Biochemist: The target is the DUF4296 domain-containing protein from Panacibacter.

Target sequence: MKKLFVTILVCCAFACTSPDKMPEDVMNIEQMKPIVWDMMRAGMLVQNQFRLDTATQKKEAVANYQKVFDIHGTTKDAFYHSYQYYLEHPDKHKILLDSVAAYANRQRIDLFKKLHEE

Starting nanobody, numbered sequentially along the chain: QVQLVESGGGLVQPGGSLRLSCAASGIITDIDSMGWYRQAPGKQRELVARSLSKRLKAYADSVKGRFTISRDNDKSTVYLQMNSLKPEDTAVYYCNIRLYDPETDGIVDSWGQGTQVTVSS

A model of the two together, with the target as the first chain:
């Protein structure tokens, strides 16, 4: 009963804080979500491989991020222009990061289901 | 399933202009993005321009200031205005749309068959 009550309160809060005042010159959460996830993964891989040489780590990170932008059909400037909006709006930034976390978890669950349904 | 029909390619002299059109069949929403890629012989396909949102566009550095992407949502059509054309712009130009699929929480690409643009004297 308390868990259900808390869940209902959280749902109502999200509904009340879900305004549709996104600027027309930024990517929305659904567009940003998979890009941010891939950038997080790309950054983690570079750190693990190149601990000793900071200049090489930066060069590899830039190259990997450019691959993420290419895969998603965007540019560095368009992505960071959009991300700056979220940084300036902490409520929307939190929603984006929570959505990325849910997206990552959903992809792991979907892979698990496919491996066990066949 | 969205189908894409490109038009407007052809042969043009250096310094000339062309306007490419790409019409999409099917339902297109504001979350979906439409754009143009090109591929010259022996090279990899590269992004030329994409309309990411109503007022957010991405351009390759090599075409900034010369090419303009525009979108008519009422007709599900994207245009590429190409001015000050150079021989380096010679390529097959492909229309692309990225559709968000809520069933898979993923992005599905659709591609046109391409239109040839040739810039030579």
């Amino acid at each position: 009963m308390k868990k259900l009550f808390v869940t209902i309160l959280v749902c109502c809060a999200f509904a009340c804080t879900s305004p549709d005042k996104m600027p027309e010159d930024v990517m929305n959460i659904e567009q940003m979500k998979p890009i941010v996830w891939d950038m997080m993964r790309a950054g983690m891989l570079v750190q693990n491989q190149f601990r000793l040489d900071t200049a090489t780590q930066k060069k590899e990170a830039v190259a990997n991020y450019q691959k993420v932008f290419d895969i998603h059909g965007t540019t560095k400037d368009a992505f960071y222009h959009s991300y700056q909006y979220y940084l300036e709006h902490p409520d929307k930034h939190k929603i984006l990061l929570d959505s990325v976390a849910a997206y990552a978890n959903r992809q792991r669950i979907d892979l698990f289901k496919k491996l066990h349904e066949e | 399933q969205v189908q894409l029909v490109e038009s407007g390619g052809g042969l043009v002299q250096p310094g000339g202009s062309l306007r490419l059109s790409c019409a999409a069949s099917g339902i297109i929403t504001d979350i979906d993005s439409m754009g143009w890629y090109r591929q010259a012989p022996g090279k990899q396909r590269e992004l030329v321009a994409r309309s990411l949102s109503k007022r957010l566009k991405a351009y390759a550095d090599s075409v900034k200031g010369r090419f303009t992407i525009s979108r008519d949502n009422d007709k599900s059509t994207v245009y590429l205005q190409m001015n000050s054309l150079k021989p380096e712009d010679t390529a097959v130009y492909y229309c692309n749309i990225r559709l968000y699929d809520p069933e898979t929480d993923g992005i599905v690409d659709s591609w046109g068959q391409g239109t040839q643009v040739t810039v030579s004297s």

All structures and outcomes here are computational predictions assessed at the interface, not measurements.

What does p.Ile31Pro do in the nanobody's CDR1?

Structural biologist: It comes out behind in the prediction. Ile31 has no steady target contact, yet with proline no reliable binding pose emerges. Proline restricts the backbone, so it may distort the loop.

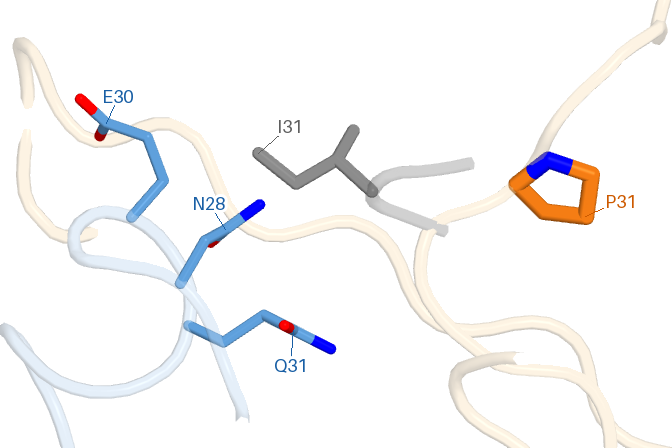
Mutation p.Ile31Pro on the earlier pose near target Asn28, Glu30 and Gln31, with the old side chain gray, the new orange and the target blue. Each close-up shows one of several predicted models, with close polar atoms joined by dashes; the text goes by what most predictions agree on, which may be fewer bonds.

Biochemist: And p.Ala58Tyr, in CDR2?

Structural biologist: This is predicted to weaken binding. Ala58 rests against target Thr75, whereas the tyrosine candidate cannot be placed with confidence. The ring may be too bulky here.

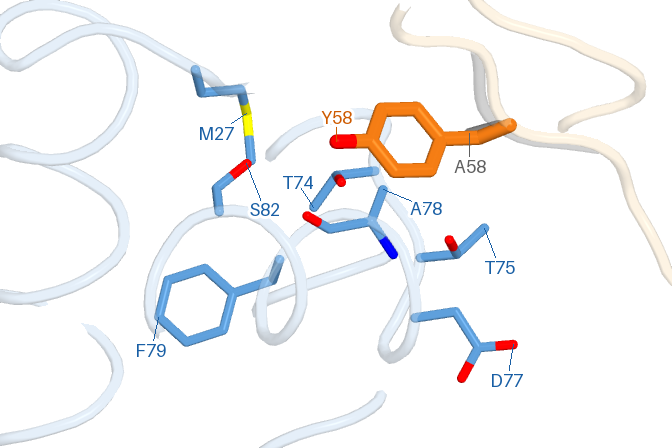
Mutation p.Ala58Tyr on the earlier pose near target Thr74, Thr75 and Ala78.

Biochemist: How does p.Asp32Asn fare in CDR1?

Structural biologist: It comes out far ahead in the prediction and becomes the working design. Asp32 has no stable contact, while Asn32 makes a backbone hydrogen bond to target Gln31. Removing a negative charge near target Glu30 plausibly lets the loop settle closer.

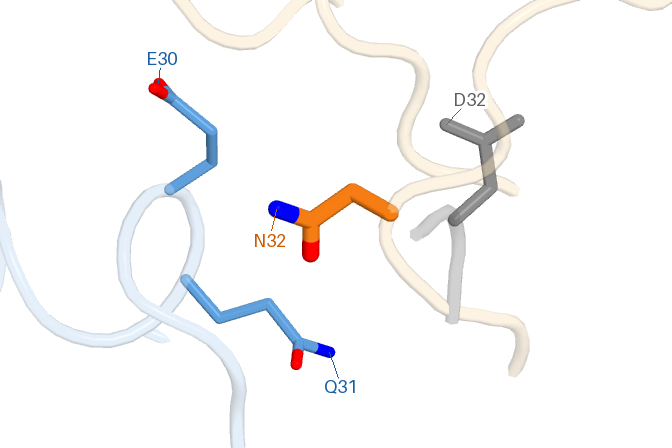
Mutation p.Asp32Asn with target Glu30 and Gln31.

Biochemist: What about p.Leu56Lys with p.Tyr59Leu, both in CDR2?

Structural biologist: The pair is predicted to weaken binding greatly, leaving the pose uncertain. Leu56 lies against target Asp25, Val26 and Ala78, while Tyr59 only grazes Thr75. A charge may suit that partly nonpolar patch poorly, though the mutations aren't separated.

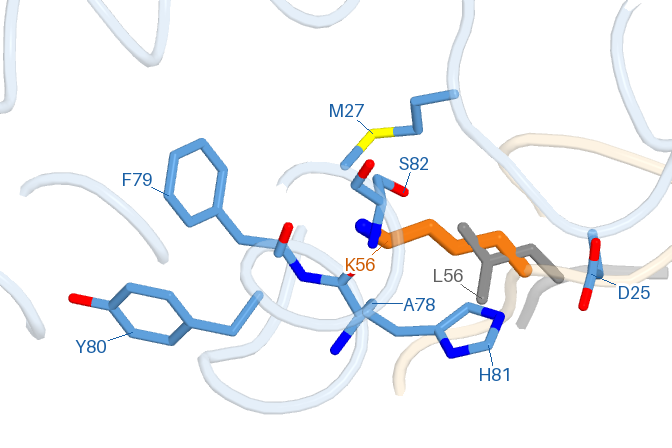
Mutation p.Leu56Lys on the earlier pose near target Asp25, Met27 and Ala78.

Biochemist: Suppose we combine p.Leu52Asp in CDR2 and p.Tyr100Asp in CDR3?

Structural biologist: That candidate falls far behind in the prediction, without a dependable pose. Leu52 normally contacts target Met27 and hydrogen-bonds through its backbone to Gln31; Tyr100 leans on target Glu30. Carboxylates probably suit neither a greasy methionine nor another acid.

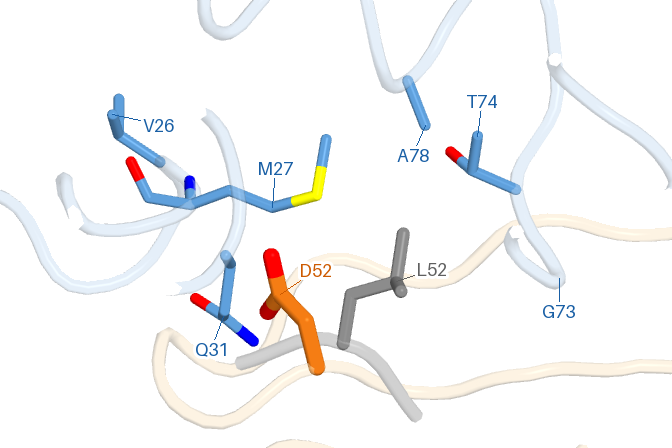
Mutation p.Leu52Asp on the earlier pose near target Met27, Gln31 and Thr74.

Biochemist: And p.Tyr100Asp with p.Arg50Lys in CDR2?

Structural biologist: Predicted binding weakens. Lys50 still touches target Gly73 but loses arginine's hydrogen bond to its backbone, and Asp100 puts a like charge beside target Glu30. The nanobody's Arg98 also loses its hydrogen bond to target Ile71 and its packing against His72, so several losses may contribute.

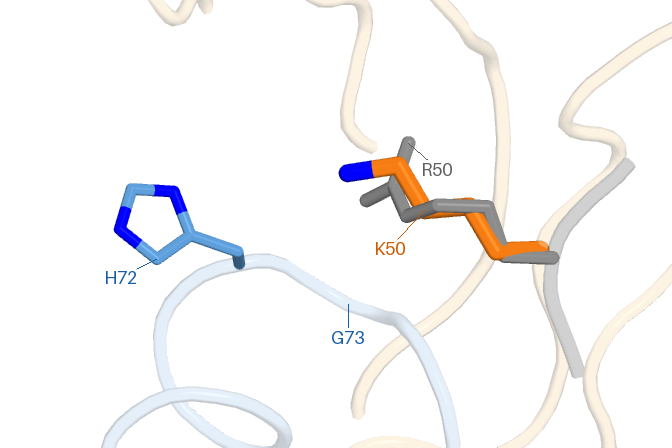
Mutation p.Arg50Lys with target His72 and Gly73.

Biochemist: What happens with p.Asn32His plus p.Asp105Asn in CDR3?

Structural biologist: They come out far behind in the prediction. His32 keeps the backbone bond to target Gln31 and adds packing there. Asn105, however, gives up aspartate's salt bridges to target Lys33 and Arg106, and only brushes the latter. That loss may outweigh any relief from repulsion by nearby Glu30.

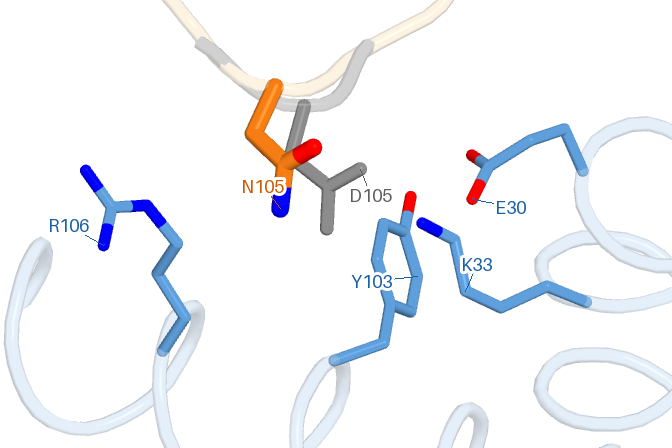
Mutation p.Asp105Asn with target Glu30, Lys33 and Arg106.

Biochemist: How about p.Asn32Ser with p.Arg98Trp in CDR3?

Structural biologist: Binding is predicted to weaken sharply, and no trustworthy pose remains. In the working design, Asn32 bonds to target Gln31, and Arg98 to the backbone of target Ile71 and His72. A rigid indole probably cannot reproduce arginine's bonds, but serine may share the blame.

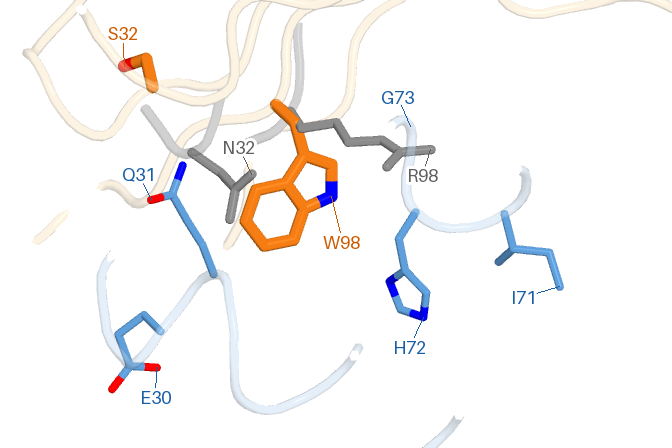
Mutations p.Arg98Trp and p.Asn32Ser on the earlier pose near target Gln31, Ile71 and His72.

Biochemist: What of p.Asp30Lys in CDR1 with p.Ser53Ala in CDR2?

Structural biologist: Together they are predicted to strengthen binding, and both enter the working design. The contacts don't explain it: nanobody residue 30 has no steady partner either way, and Ala53 trades serine's hydrogen bond to the target's Glu24 backbone for faint contact with Glu24 and Val26. The charge reversal might suit this acidic region at longer range.

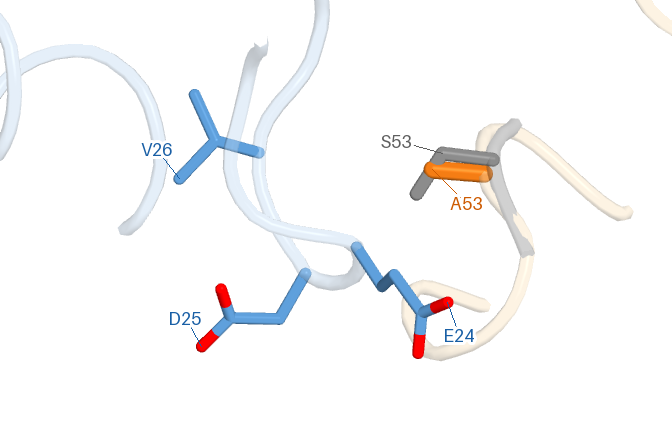
Mutation p.Ser53Ala with target Glu24, Asp25 and Val26.

Biochemist: Now p.Arg55Tyr and p.Ala58Lys, both in CDR2?

Structural biologist: The prediction puts them far behind, with no convincing pose. Arg55 pairs backbone to backbone with target Glu24 and lies against Glu24 and Asp25, while Ala58 now touches target Thr74. Losing a positive charge beside two acids could hurt, as could crowding a lysine against the threonine.

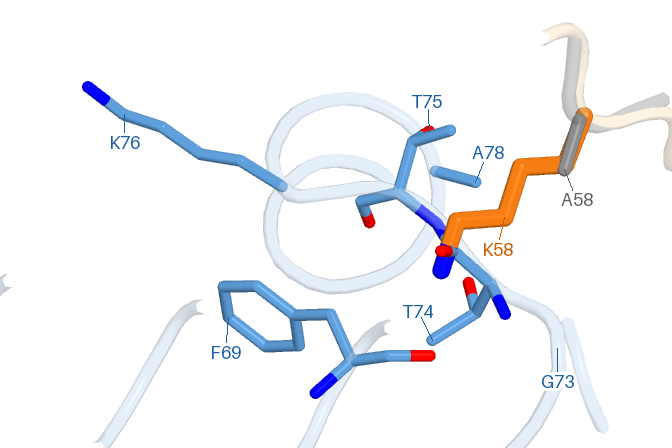
Mutation p.Ala58Lys on the earlier pose near target Thr74, Thr75 and Lys76.

Biochemist: And p.Leu52Gly alongside p.Tyr59Leu?

Structural biologist: A large weakening of binding is predicted, and the placement becomes unreliable. Glycine removes the side chain that sits against target Met27 and Thr74, and may loosen the loop. Tyr59 scarcely reaches target Thr75, but its replacement could still matter.

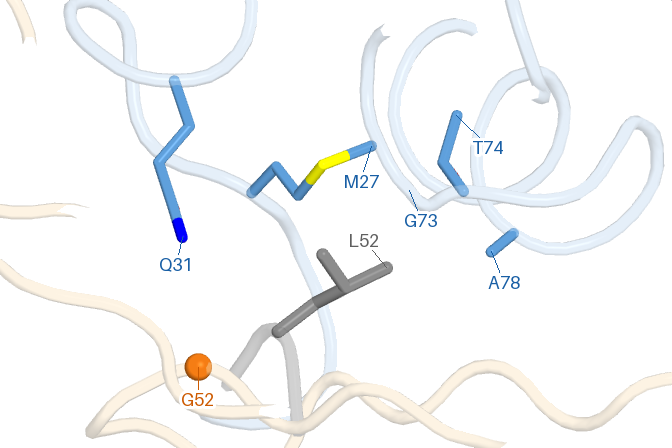
Mutation p.Leu52Gly on the earlier pose near target Met27, Gln31 and Thr74.

Biochemist: Where do p.Arg55Leu and p.Asp105Ala land?

Structural biologist: Behind in the prediction. Leu55 preserves the backbone bond to target Glu24 and the packing on Glu24 and Asp25. Ala105 still touches target Arg106 but cannot form salt bridges with it or Lys33. Those bridges are the visible loss, although arginine's charge goes too.

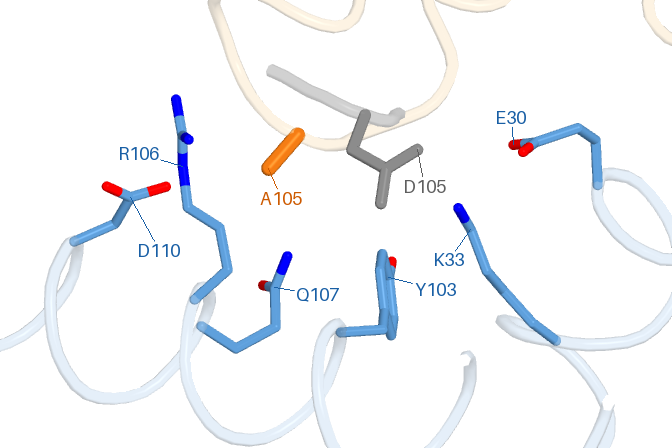
Mutation p.Asp105Ala with target Glu30, Lys33 and Arg106.

Biochemist: What does p.Leu52Arg do alone?

Structural biologist: It is predicted to weaken binding severely, with no credible pose. Leucine fits against target Met27 and Thr74, where a long, charged side chain is probably hard to accommodate. This single mutation shows how sensitive the position is.

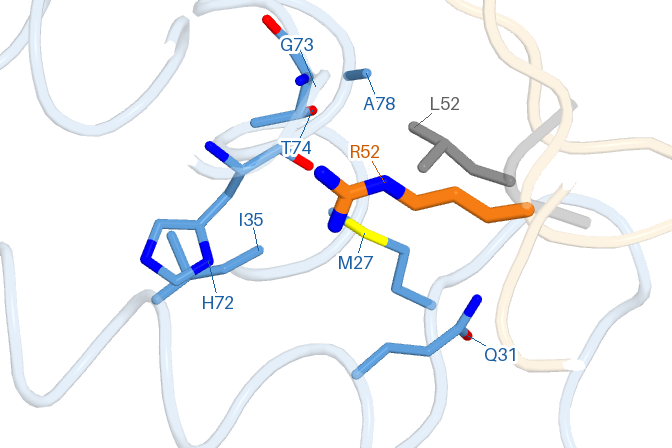
Mutation p.Leu52Arg on the earlier pose near target Met27, Gln31 and Thr74.

Biochemist: And p.Lys54Gly in CDR2 with p.Tyr100Gly?

Structural biologist: This candidate comes out far behind in the prediction. Gly54 keeps the backbone bond to target Glu24 but loses lysine's salt bridge and packing there. Gly100 drops what is by now only a light touch on target Glu30. The lost bridge is a plausible cause, as is extra flexibility in both loops.

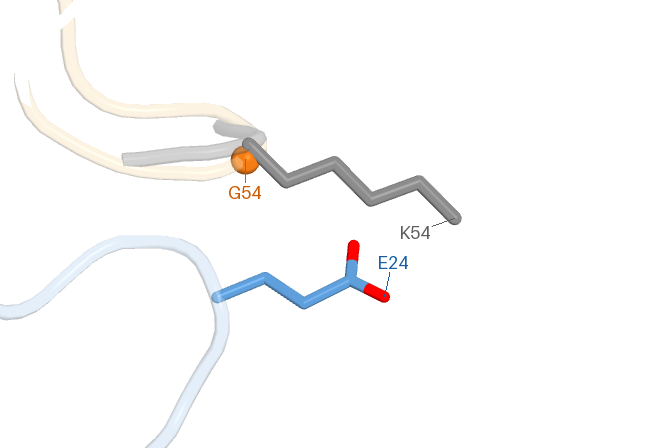
Mutation p.Lys54Gly with target Glu24.

Biochemist: How do p.Leu52Tyr and p.Arg55Asn compare with the working design?

Structural biologist: Predicted binding is much weaker. Tyr52 keeps leucine's contacts, adding packing on target Gln31 and a hydrogen bond to the His72 backbone. Asn55 retains arginine's contacts, and nanobody Leu56 gains target Met27. But the unchanged Lys54 loses both its salt bridge and its backbone bond to target Glu24, suggesting a loop shift that costs more than the new contacts supply.

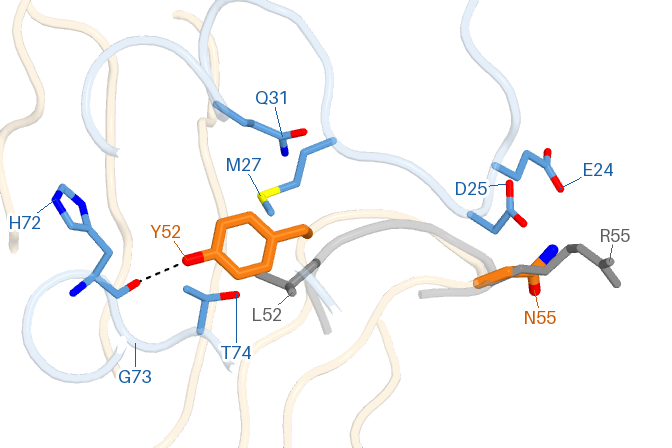
Mutations p.Leu52Tyr and p.Arg55Asn with target Glu24, Met27, Gln31 and His72.

Biochemist: What about p.Lys54Ile with p.Ala58Tyr?

Structural biologist: They finish far behind in the prediction, with the pose unresolved. Isoleucine cannot replace lysine's salt bridge to target Glu24, and tyrosine puts a ring where alanine meets target Thr74. That tyrosine is also unfavorable alone, so isoleucine's share is unclear.

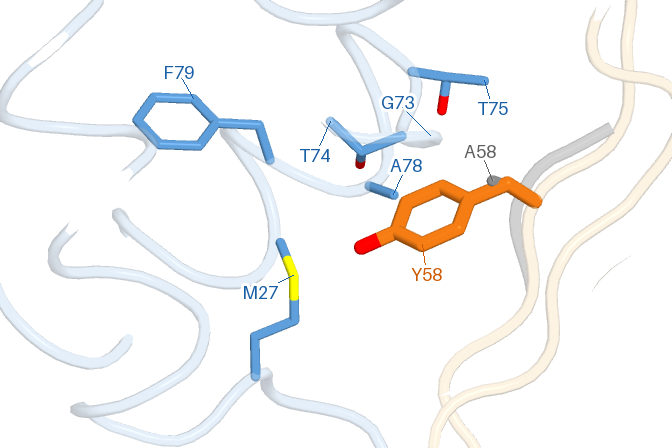
Mutation p.Ala58Tyr on the earlier pose near target Thr74, Thr75 and Ala78.

Biochemist: And p.Leu56Phe by itself?

Structural biologist: It is predicted to weaken binding greatly, and the complex is no longer confidently placed. Phenylalanine is nonpolar like leucine, so the site at target Asp25, Val26 and Ala78 seems to demand a particular size and shape as well.

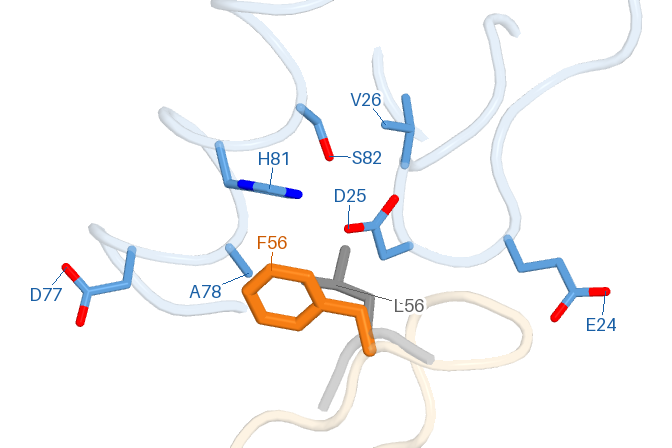
Mutation p.Leu56Phe on the earlier pose near target Asp25, Val26 and Ala78.

Biochemist: What follows from p.Ala58Leu with p.Arg98Gln?

Structural biologist: The pair comes out ahead in the prediction and joins the working design. Leu58 reaches both target Thr74 and Thr75, apparently filling space that alanine leaves. Gln98 keeps the hydrogen bond to the target's His72 backbone, but loses the one to Ile71 and the packing on His72.

Elsewhere, nanobody Asn32 gains a hydrogen bond to target Glu30 and packing on Gln31. Nanobody Asp105 adds a backbone bond to target Lys33 and escapes Glu30's like charge, while nanobody Leu47 leaves target Gly73. The interface seems to resettle, and neither mutation can take sole credit.

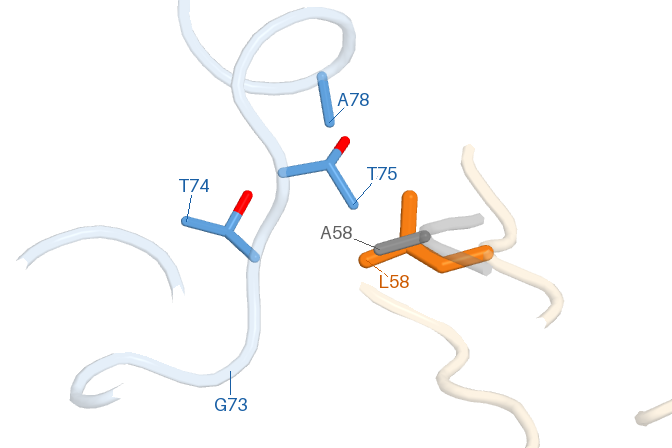
Mutation p.Ala58Leu with target Gly73, Thr74, Thr75 and Ala78.

Biochemist: And p.Leu58Ile with p.Thr104Asp in CDR3?

Structural biologist: They come out about level in the prediction, so the working design stays. Ile58 covers the same target threonines. Thr104 only skims target Tyr103, Arg106 and Gln107, whereas Asp104 sits near the like charge of target Asp110. Nanobody Asn32 gains a hydrogen bond to target Asn28, so small effects may cancel.

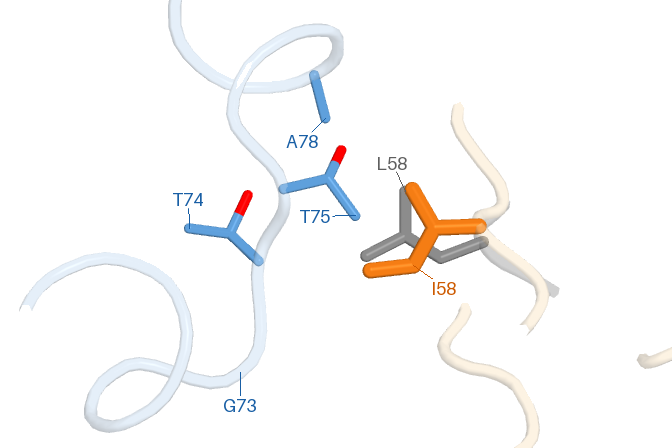
Mutation p.Leu58Ile with target Gly73, Thr74, Thr75 and Ala78.

Biochemist: Which design is best overall?

Structural biologist: The one carrying p.Asp30Lys, p.Asp32Asn, p.Ser53Ala, p.Ala58Leu and p.Arg98Gln. It comes out far ahead of the start in the prediction, with a confidently modelled interface.

Final sequence: QVQLVESGGGLVQPGGSLRLSCAASGIITKINSMGWYRQAPGKQRELVARSLAKRLKLYADSVKGRFTISRDNDKSTVYLQMNSLKPEDTAVYYCNIQLYDPETDGIVDSWGQGTQVTVSS

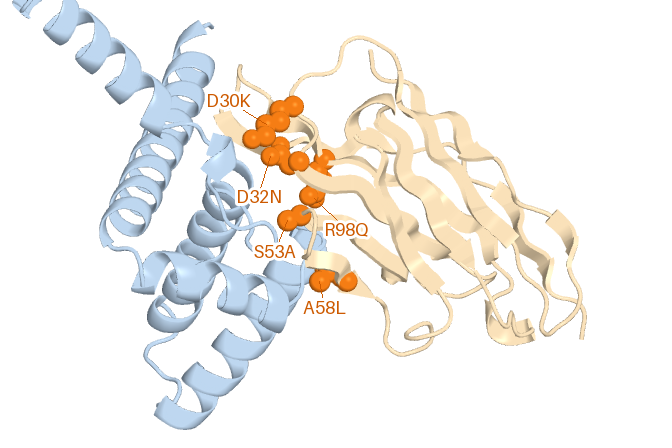
The final complex, with the target pale blue, the nanobody pale orange and side chains differing from the start as orange spheres.

Biochemist: So what does this target want from a binder?

Structural biologist: The predictions favor a closely fitted CDR2. That means leucines at 52 and 56 against target Met27 and the Val26 and Ala78 patch, and leucine or perhaps isoleucine at 58 against Thr74 and Thr75. Positive Lys54 and Arg55 both form salt bridges and backbone bonds with target Glu24 in the final model.

Around that core, they favor neutral Asn32 beside target Glu30 and Gln31, and hydrogen-bond donors, Arg50 and Gln98, for the target backbone at Gly73 and His72. Nanobody Tyr100 and Ile107 rest on target Glu30, and an acid at 105 pairs with target Lys33 and Arg106.

They disfavor proline at 31, arginine at 52, and aromatic rings at 56 or 58. With less certainty, because the mutations come in pairs, they also argue against other replacements at 52, charges at 56 or 58, an acid at 100, and giving up the salt bridges at 54 and 105.